# Antibody substitutions against ThiS

The target is the thiamine biosynthesis protein ThiS from Pseudomonadota: MPRIAFTTHLEALGPVDPTPYAARTVDELLKAVAADYPRITAYVLDDQRRVRKHIAIFVDDVMQPRETALATLLDDDSEVYVMQALSGG

The starting antibody Fv, with each chain numbered sequentially: VH: EVQLVESGGGLVKPGGSLRLSCAASGFTLGEYDMHWVRQTPEKRLEWVATILAFSDTTYFPDSVKGRFTISRDNAKNSLYLQMNSLRAEDTAVYYCARGFSYDRSRGYYDLDVWGQGTTVTVSS VL: DIVMTQTPLSLSVTPGQPASISCKSSQRVQYKNGNNLLNWYLQKPGQSPQLLIYYASNRYSGVPDRFSGSGSGTDFTLKISRVEAEDVGVYYCMQDLTLEYTFGGGTKVEIK

Every structure and effect on binding described here is computed, not measured.

1. Light L to W at position 97 gives a better predicted binder, which becomes the incumbent. Both side chains rest against target P38 from CDR-L3, but the broad indole may suit the proline ring better. Nearby, light D96 gains a salt bridge to target R39 and light Y31 loses a hydrogen bond to the target A12 backbone, so the benefit may be partly indirect.

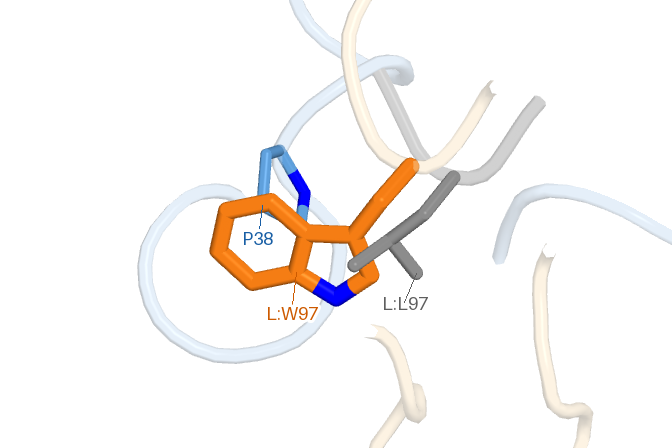
Light L to W at position 97 beside target P38, with the old side chain gray, the new one orange and the target blue. These views use one predicted model apiece and draw its polar contacts as dashes; a bond that most other predictions lack is treated as absent in the text.

2. Light N to R at position 35 leaves predicted affinity about level, and the incumbent stays. In CDR-L1, the asparagine only grazes target E11 and A12, whereas arginine hydrogen-bonds to the E11 backbone. The new bond may merely repay the cost of ordering a long, hydrated side chain.

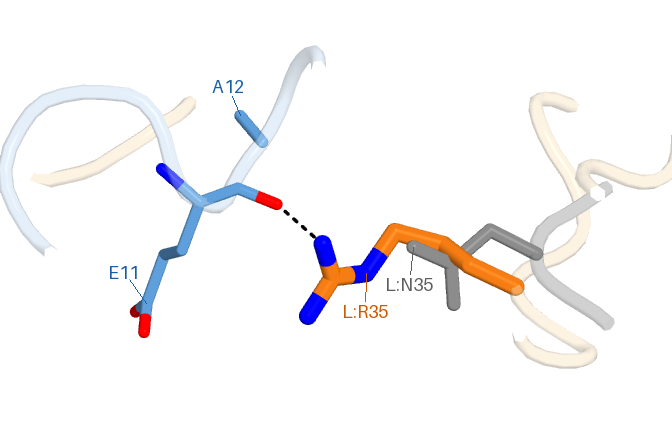
Light N to R at position 35, with target E11 and A12.

3. Heavy D to F at position 103 with light Y to F at position 101 is predicted to be harmless, but is not kept. The CDR-H3 phenylalanine trades a faint contact with target H9 for packing against target L86. Light F101, lacking the hydroxyl, loses the hydrogen bond to target R39. These effects could be small or could cancel.

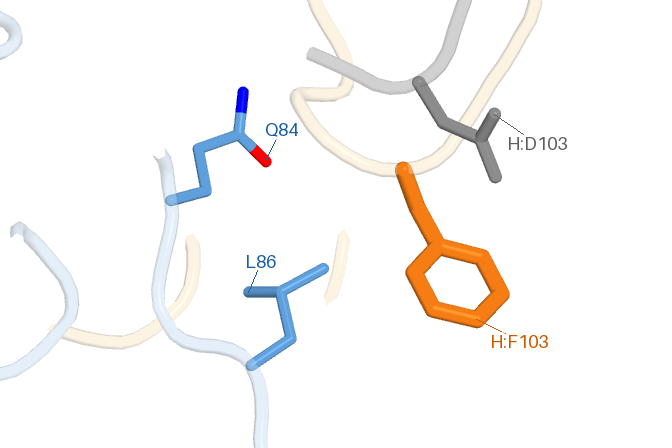
Heavy D to F at position 103 near target Q84 and L86, with the old binder overlaid on the new pose.

4. With heavy S to E at position 55 and heavy Y to F at position 108, predicted affinity rises, and this mutant becomes the incumbent. In CDR-H2, the serine's hydrogen bond to target R52 gives way to a salt bridge. The glutamate also lies along target R52, K53 and H54 and bonds to the K53 backbone, a plausible match for this basic loop. In CDR-H3, heavy F108 gives up a hydrogen bond to the target T8 backbone and shifts from target E11 and A12 to A12, L13 and R39. Neither substitution can be credited alone.

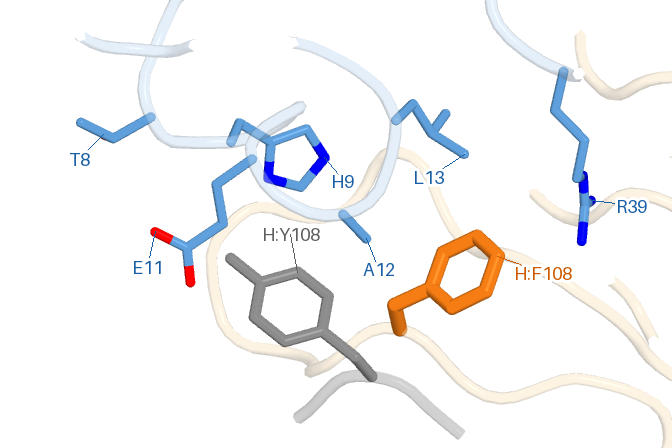
Heavy Y to F at position 108, with target T8, H9, E11, A12, L13 and R39.

5. Heavy T to E at position 57 and heavy F to L at position 108 yield a comparable predicted binder, so the incumbent holds. Where threonine leaned on target D46, glutamate adds a bond to the target D47 backbone but brings negative charge close to both aspartates. The smaller leucine retains packing only with target L13. Gains and losses may offset each other.

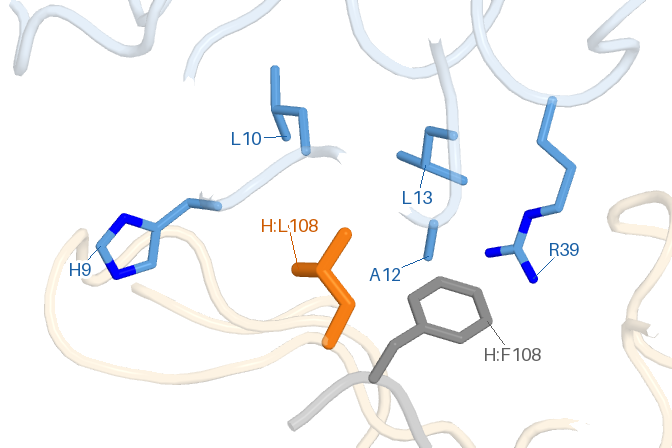
Heavy F to L at position 108, with target A12, L13 and R39.

6. Light Y to F at position 31 with light T to Y at position 98 is predicted to be very harmful and is dropped. Light F31 still lies against target Y37 and P38, but loses the tyrosine's contact with target L13 and its hydrogen bond to the target R39 backbone. Light Y98 presses on P38, which threonine only skimmed. Poorer seating of CDR-L1 or extra bulk in CDR-L3 could be responsible.

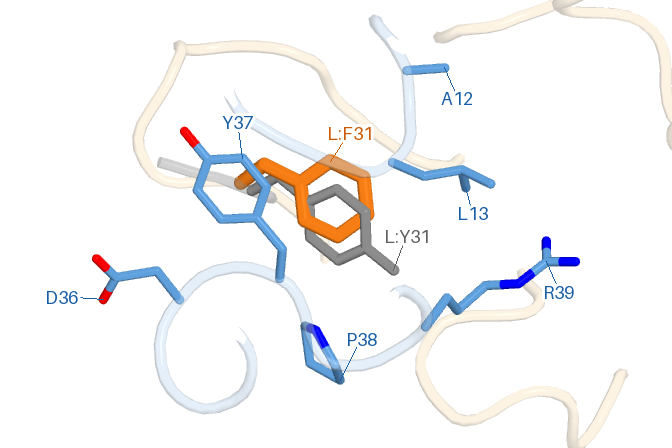
Light Y to F at position 31, with target L13, Y37, P38 and R39.

7. After heavy L to Y at position 52 and heavy E to Y at position 55, predicted affinity falls sharply, and the incumbent stands. Heavy Y52 keeps target A42 but exchanges target R52 for Y43. Heavy Y55 still touches target R52 and H54, without the salt bridge or the bond to the target K53 backbone. Bulky neutral rings seem a poor replacement for the leucine and acid here.

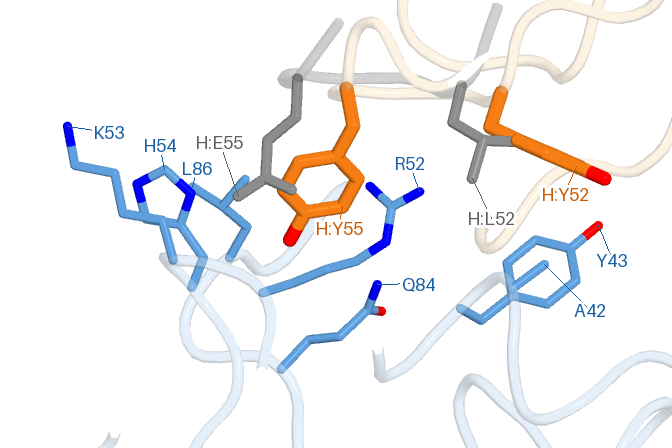
Heavy L to Y at position 52 and E to Y at position 55, with target A42, Y43, R52, K53 and H54.

8. Heavy A to D at position 53 plus light Y to W at position 31 makes a far poorer predicted binder, which is set aside. Heavy A53 bonded to target R52 through its backbone; the aspartate finds no stable partner, and the salt bridge from heavy E55 disappears too. Light W31 covers target A12, Y37, P38 and R39 but lacks the tyrosine's hydrogen bond, while light D96 loses its salt bridge to R39. Either site could account for the damage.

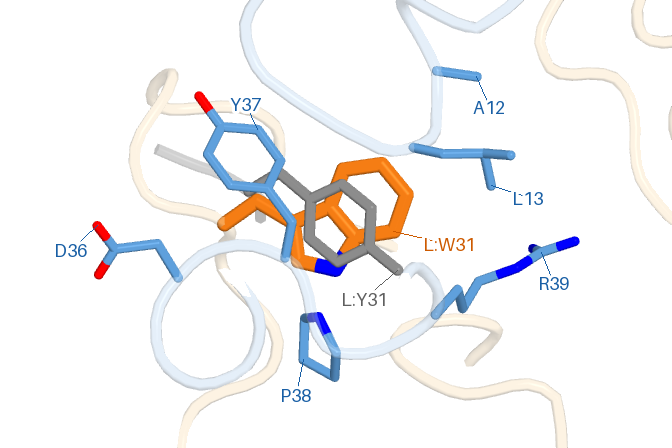
Light Y to W at position 31, with target A12, Y37, P38 and R39.

9. Heavy E to S at position 55 with heavy F to R at position 108 is predicted to be harmful, and neither is retained. The short serine hardly reaches target R52, giving up the glutamate's hold on that loop. The arginine bonds to the backbones of target T8 and H9 but leaves target L13 and R39. Its new bonds apparently do not cover the combined losses.

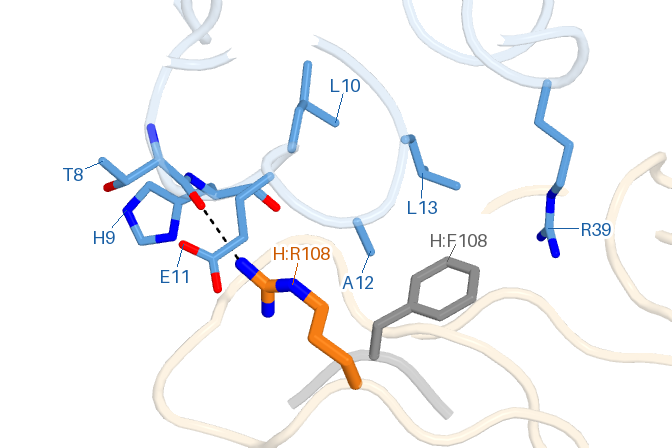
Heavy F to R at position 108, with target T8, H9, A12, L13 and R39.

10. With heavy F to H at position 54 and heavy S to H at position 101, predicted affinity hardly moves, and the incumbent remains. The histidine at heavy 54 meets target H54 as the phenylalanine did, one flat ring replacing another. Heavy position 101 has no lasting target contact with either side chain, which probably explains its tolerance.

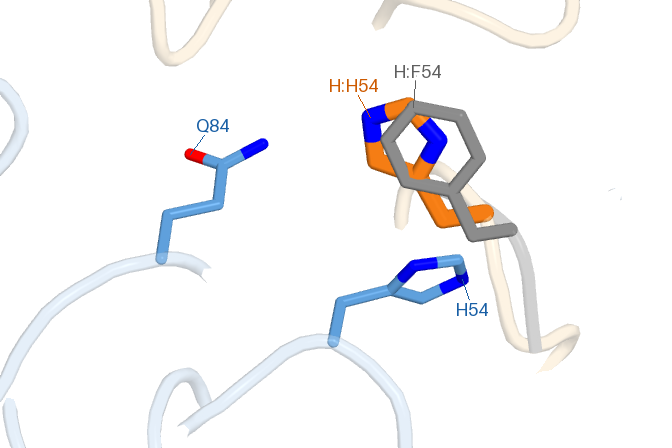
Heavy F to H at position 54, with target H54 and Q84.

11. Heavy F to K at position 108 and light T to L at position 98 produce a poorer predicted binder that is not carried forward. Lysine makes no settled contact where the ring covered target A12, L13 and R39. Light L98 gains packing with target P38, but light Y31 and D96 lose their hydrogen bond and salt bridge, respectively, to target R39. A flexible charged chain may be a poor substitute for the ring, though its effect is not isolated.

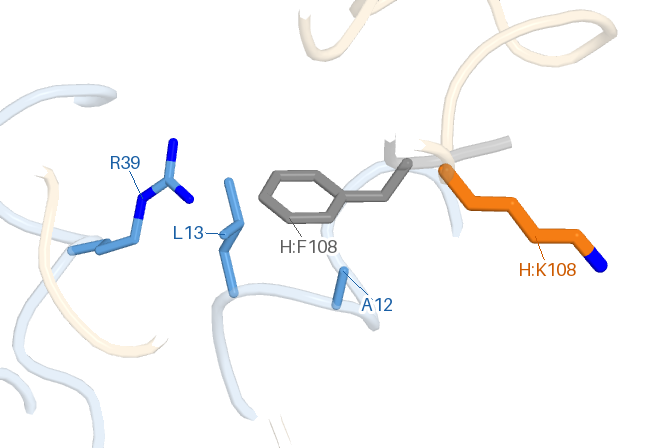
Heavy F to K at position 108, with target A12, L13 and R39.

12. Heavy F to G at position 54 is predicted to be harmless, though the incumbent keeps its phenylalanine. Removing the side chain replaces packing against target H54 with glancing contacts to target R52 and H54. The ring therefore seems to contribute little, despite sitting in the interface.

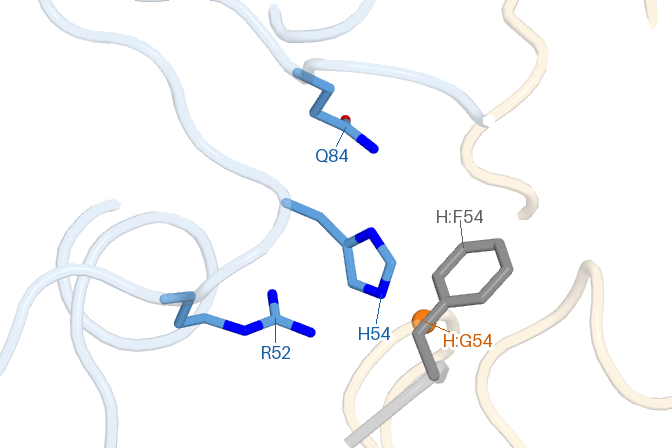
Heavy F to G at position 54, with target R52, H54 and Q84.

13. With heavy D to R at position 33 and heavy F to L at position 100, predicted affinity falls steeply, and the mutant is discarded. In the incumbent, heavy D33 of CDR-H1 hydrogen-bonds to target Y43 and heavy F100 lies against it. The mutant cannot be placed reliably on the target, so its contacts offer no explanation. Repulsion between the new arginine and target R39 is one possibility.

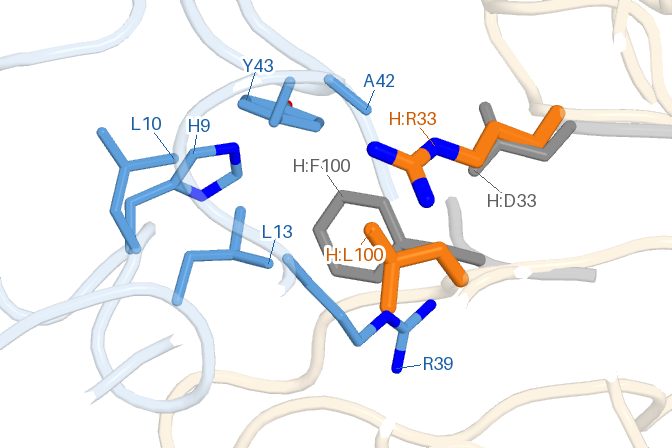
Heavy D to R at position 33 and F to L at position 100, with target L13, R39 and Y43.

14. Light L to Y at position 99 is predicted to be harmful, so leucine stays. The tyrosine keeps the contact with target R39 and extends to target A42. Elsewhere, heavy E55 loses its packing with target K53 and sits near the like charge of target D46. The larger ring may nudge the whole binder into a less favorable position.

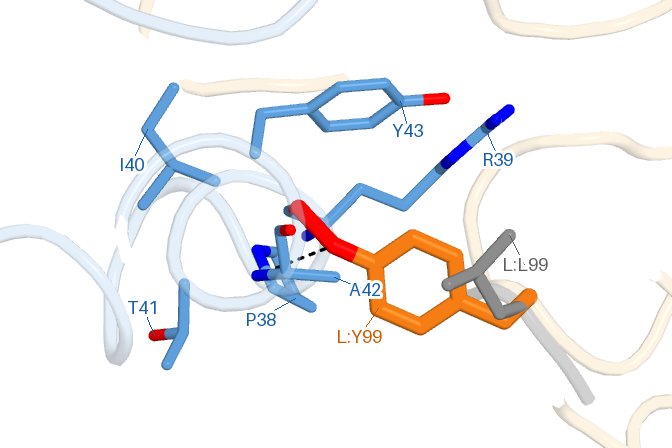
Light L to Y at position 99, with target P38, R39, A42 and Y43.

15. Heavy F to K at position 108 together with light L to A at position 99 gives a much poorer predicted binder, leaving the incumbent in place. This time lysine forms a salt bridge with target E11, but the ring's contacts with target L13 and R39 are gone. Light A99 scarcely reaches R39, which also loses the hydrogen bond from light Y31 and the salt bridge from light D96. A general loosening around that arginine may outweigh the new charge pair.

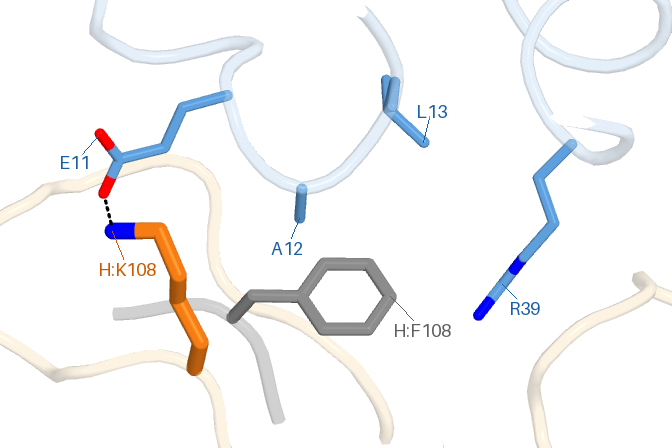
Heavy F to K at position 108, with target E11, A12, L13 and R39.

16. Heavy S to Q at position 101 and light Y to Q at position 101 leave predicted affinity essentially unchanged and are not adopted. The heavy position still has no steady partner. Light Q101 loses the tyrosine's hydrogen bond to target R39, and light Y31 loses its bond to the R39 backbone. Neither bond appears indispensable, a caution against blaming earlier falls on one lost contact.

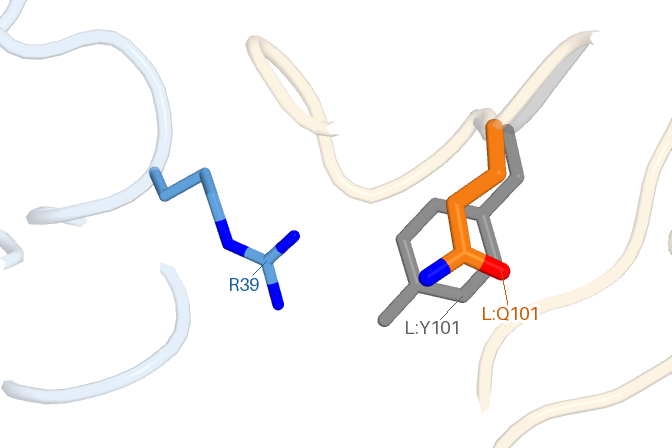
Light Y to Q at position 101, with target R39.

17. Heavy F to Y at position 108 with light L to I at position 99 is predicted to be helpful, and the mutant becomes the incumbent. The restored tyrosine hydrogen-bonds to the backbones of target T8 and H9 and lies against target H9, E11 and A12. Light I99 only brushes target R39, while light Y101 now packs against it. A ring with a polar tip plausibly suits this target loop, but the isoleucine may contribute as well.

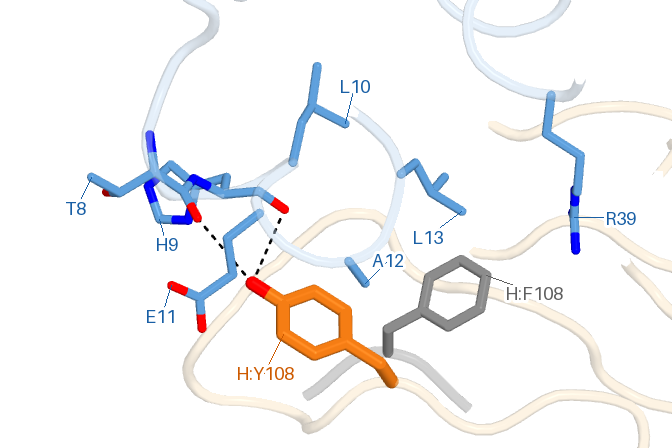
Heavy F to Y at position 108, with target T8, H9, E11 and A12.

Mutant 17 is the best overall, a far better predicted binder than the start, with a confidently modelled interface. It differs from the start by heavy E55, light W97 and light I99.

Its sequence: VH: EVQLVESGGGLVKPGGSLRLSCAASGFTLGEYDMHWVRQTPEKRLEWVATILAFEDTTYFPDSVKGRFTISRDNAKNSLYLQMNSLRAEDTAVYYCARGFSYDRSRGYYDLDVWGQGTTVTVSS VL: DIVMTQTPLSLSVTPGQPASISCKSSQRVQYKNGNNLLNWYLQKPGQSPQLLIYYASNRYSGVPDRFSGSGSGTDFTLKISRVEAEDVGVYYCMQDWTIEYTFGGGTKVEIK

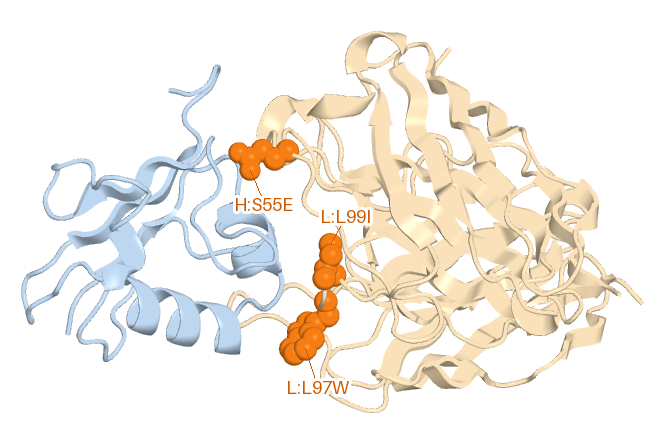
The whole final complex, with the target pale blue, the binder pale orange and side chains that differ from the start as orange spheres.

Against ThiS, the predictions favor aromatic side chains around target P38: tryptophan at light 97, the only gain isolated by a single substitution, and tyrosine at light 31. They favor acids facing the target's arginines, with heavy D33, heavy D110 and light D96 around target R39, and heavy E55 at target R52. Along target T8 to L13, the best design places the rings of heavy F100, Y102 and Y108, the last also bonding to the backbone. A medium-sized aliphatic residue suits light 99, while heavy 54, heavy 101 and light 101 appear tolerant.

The predictions argue against tyrosine at light 99. With less certainty, because the substitutions came in pairs, they also disfavor positive charge at heavy 33 or 108, removing the acid at heavy 55, and replacing the tyrosine at light 31 with another ring.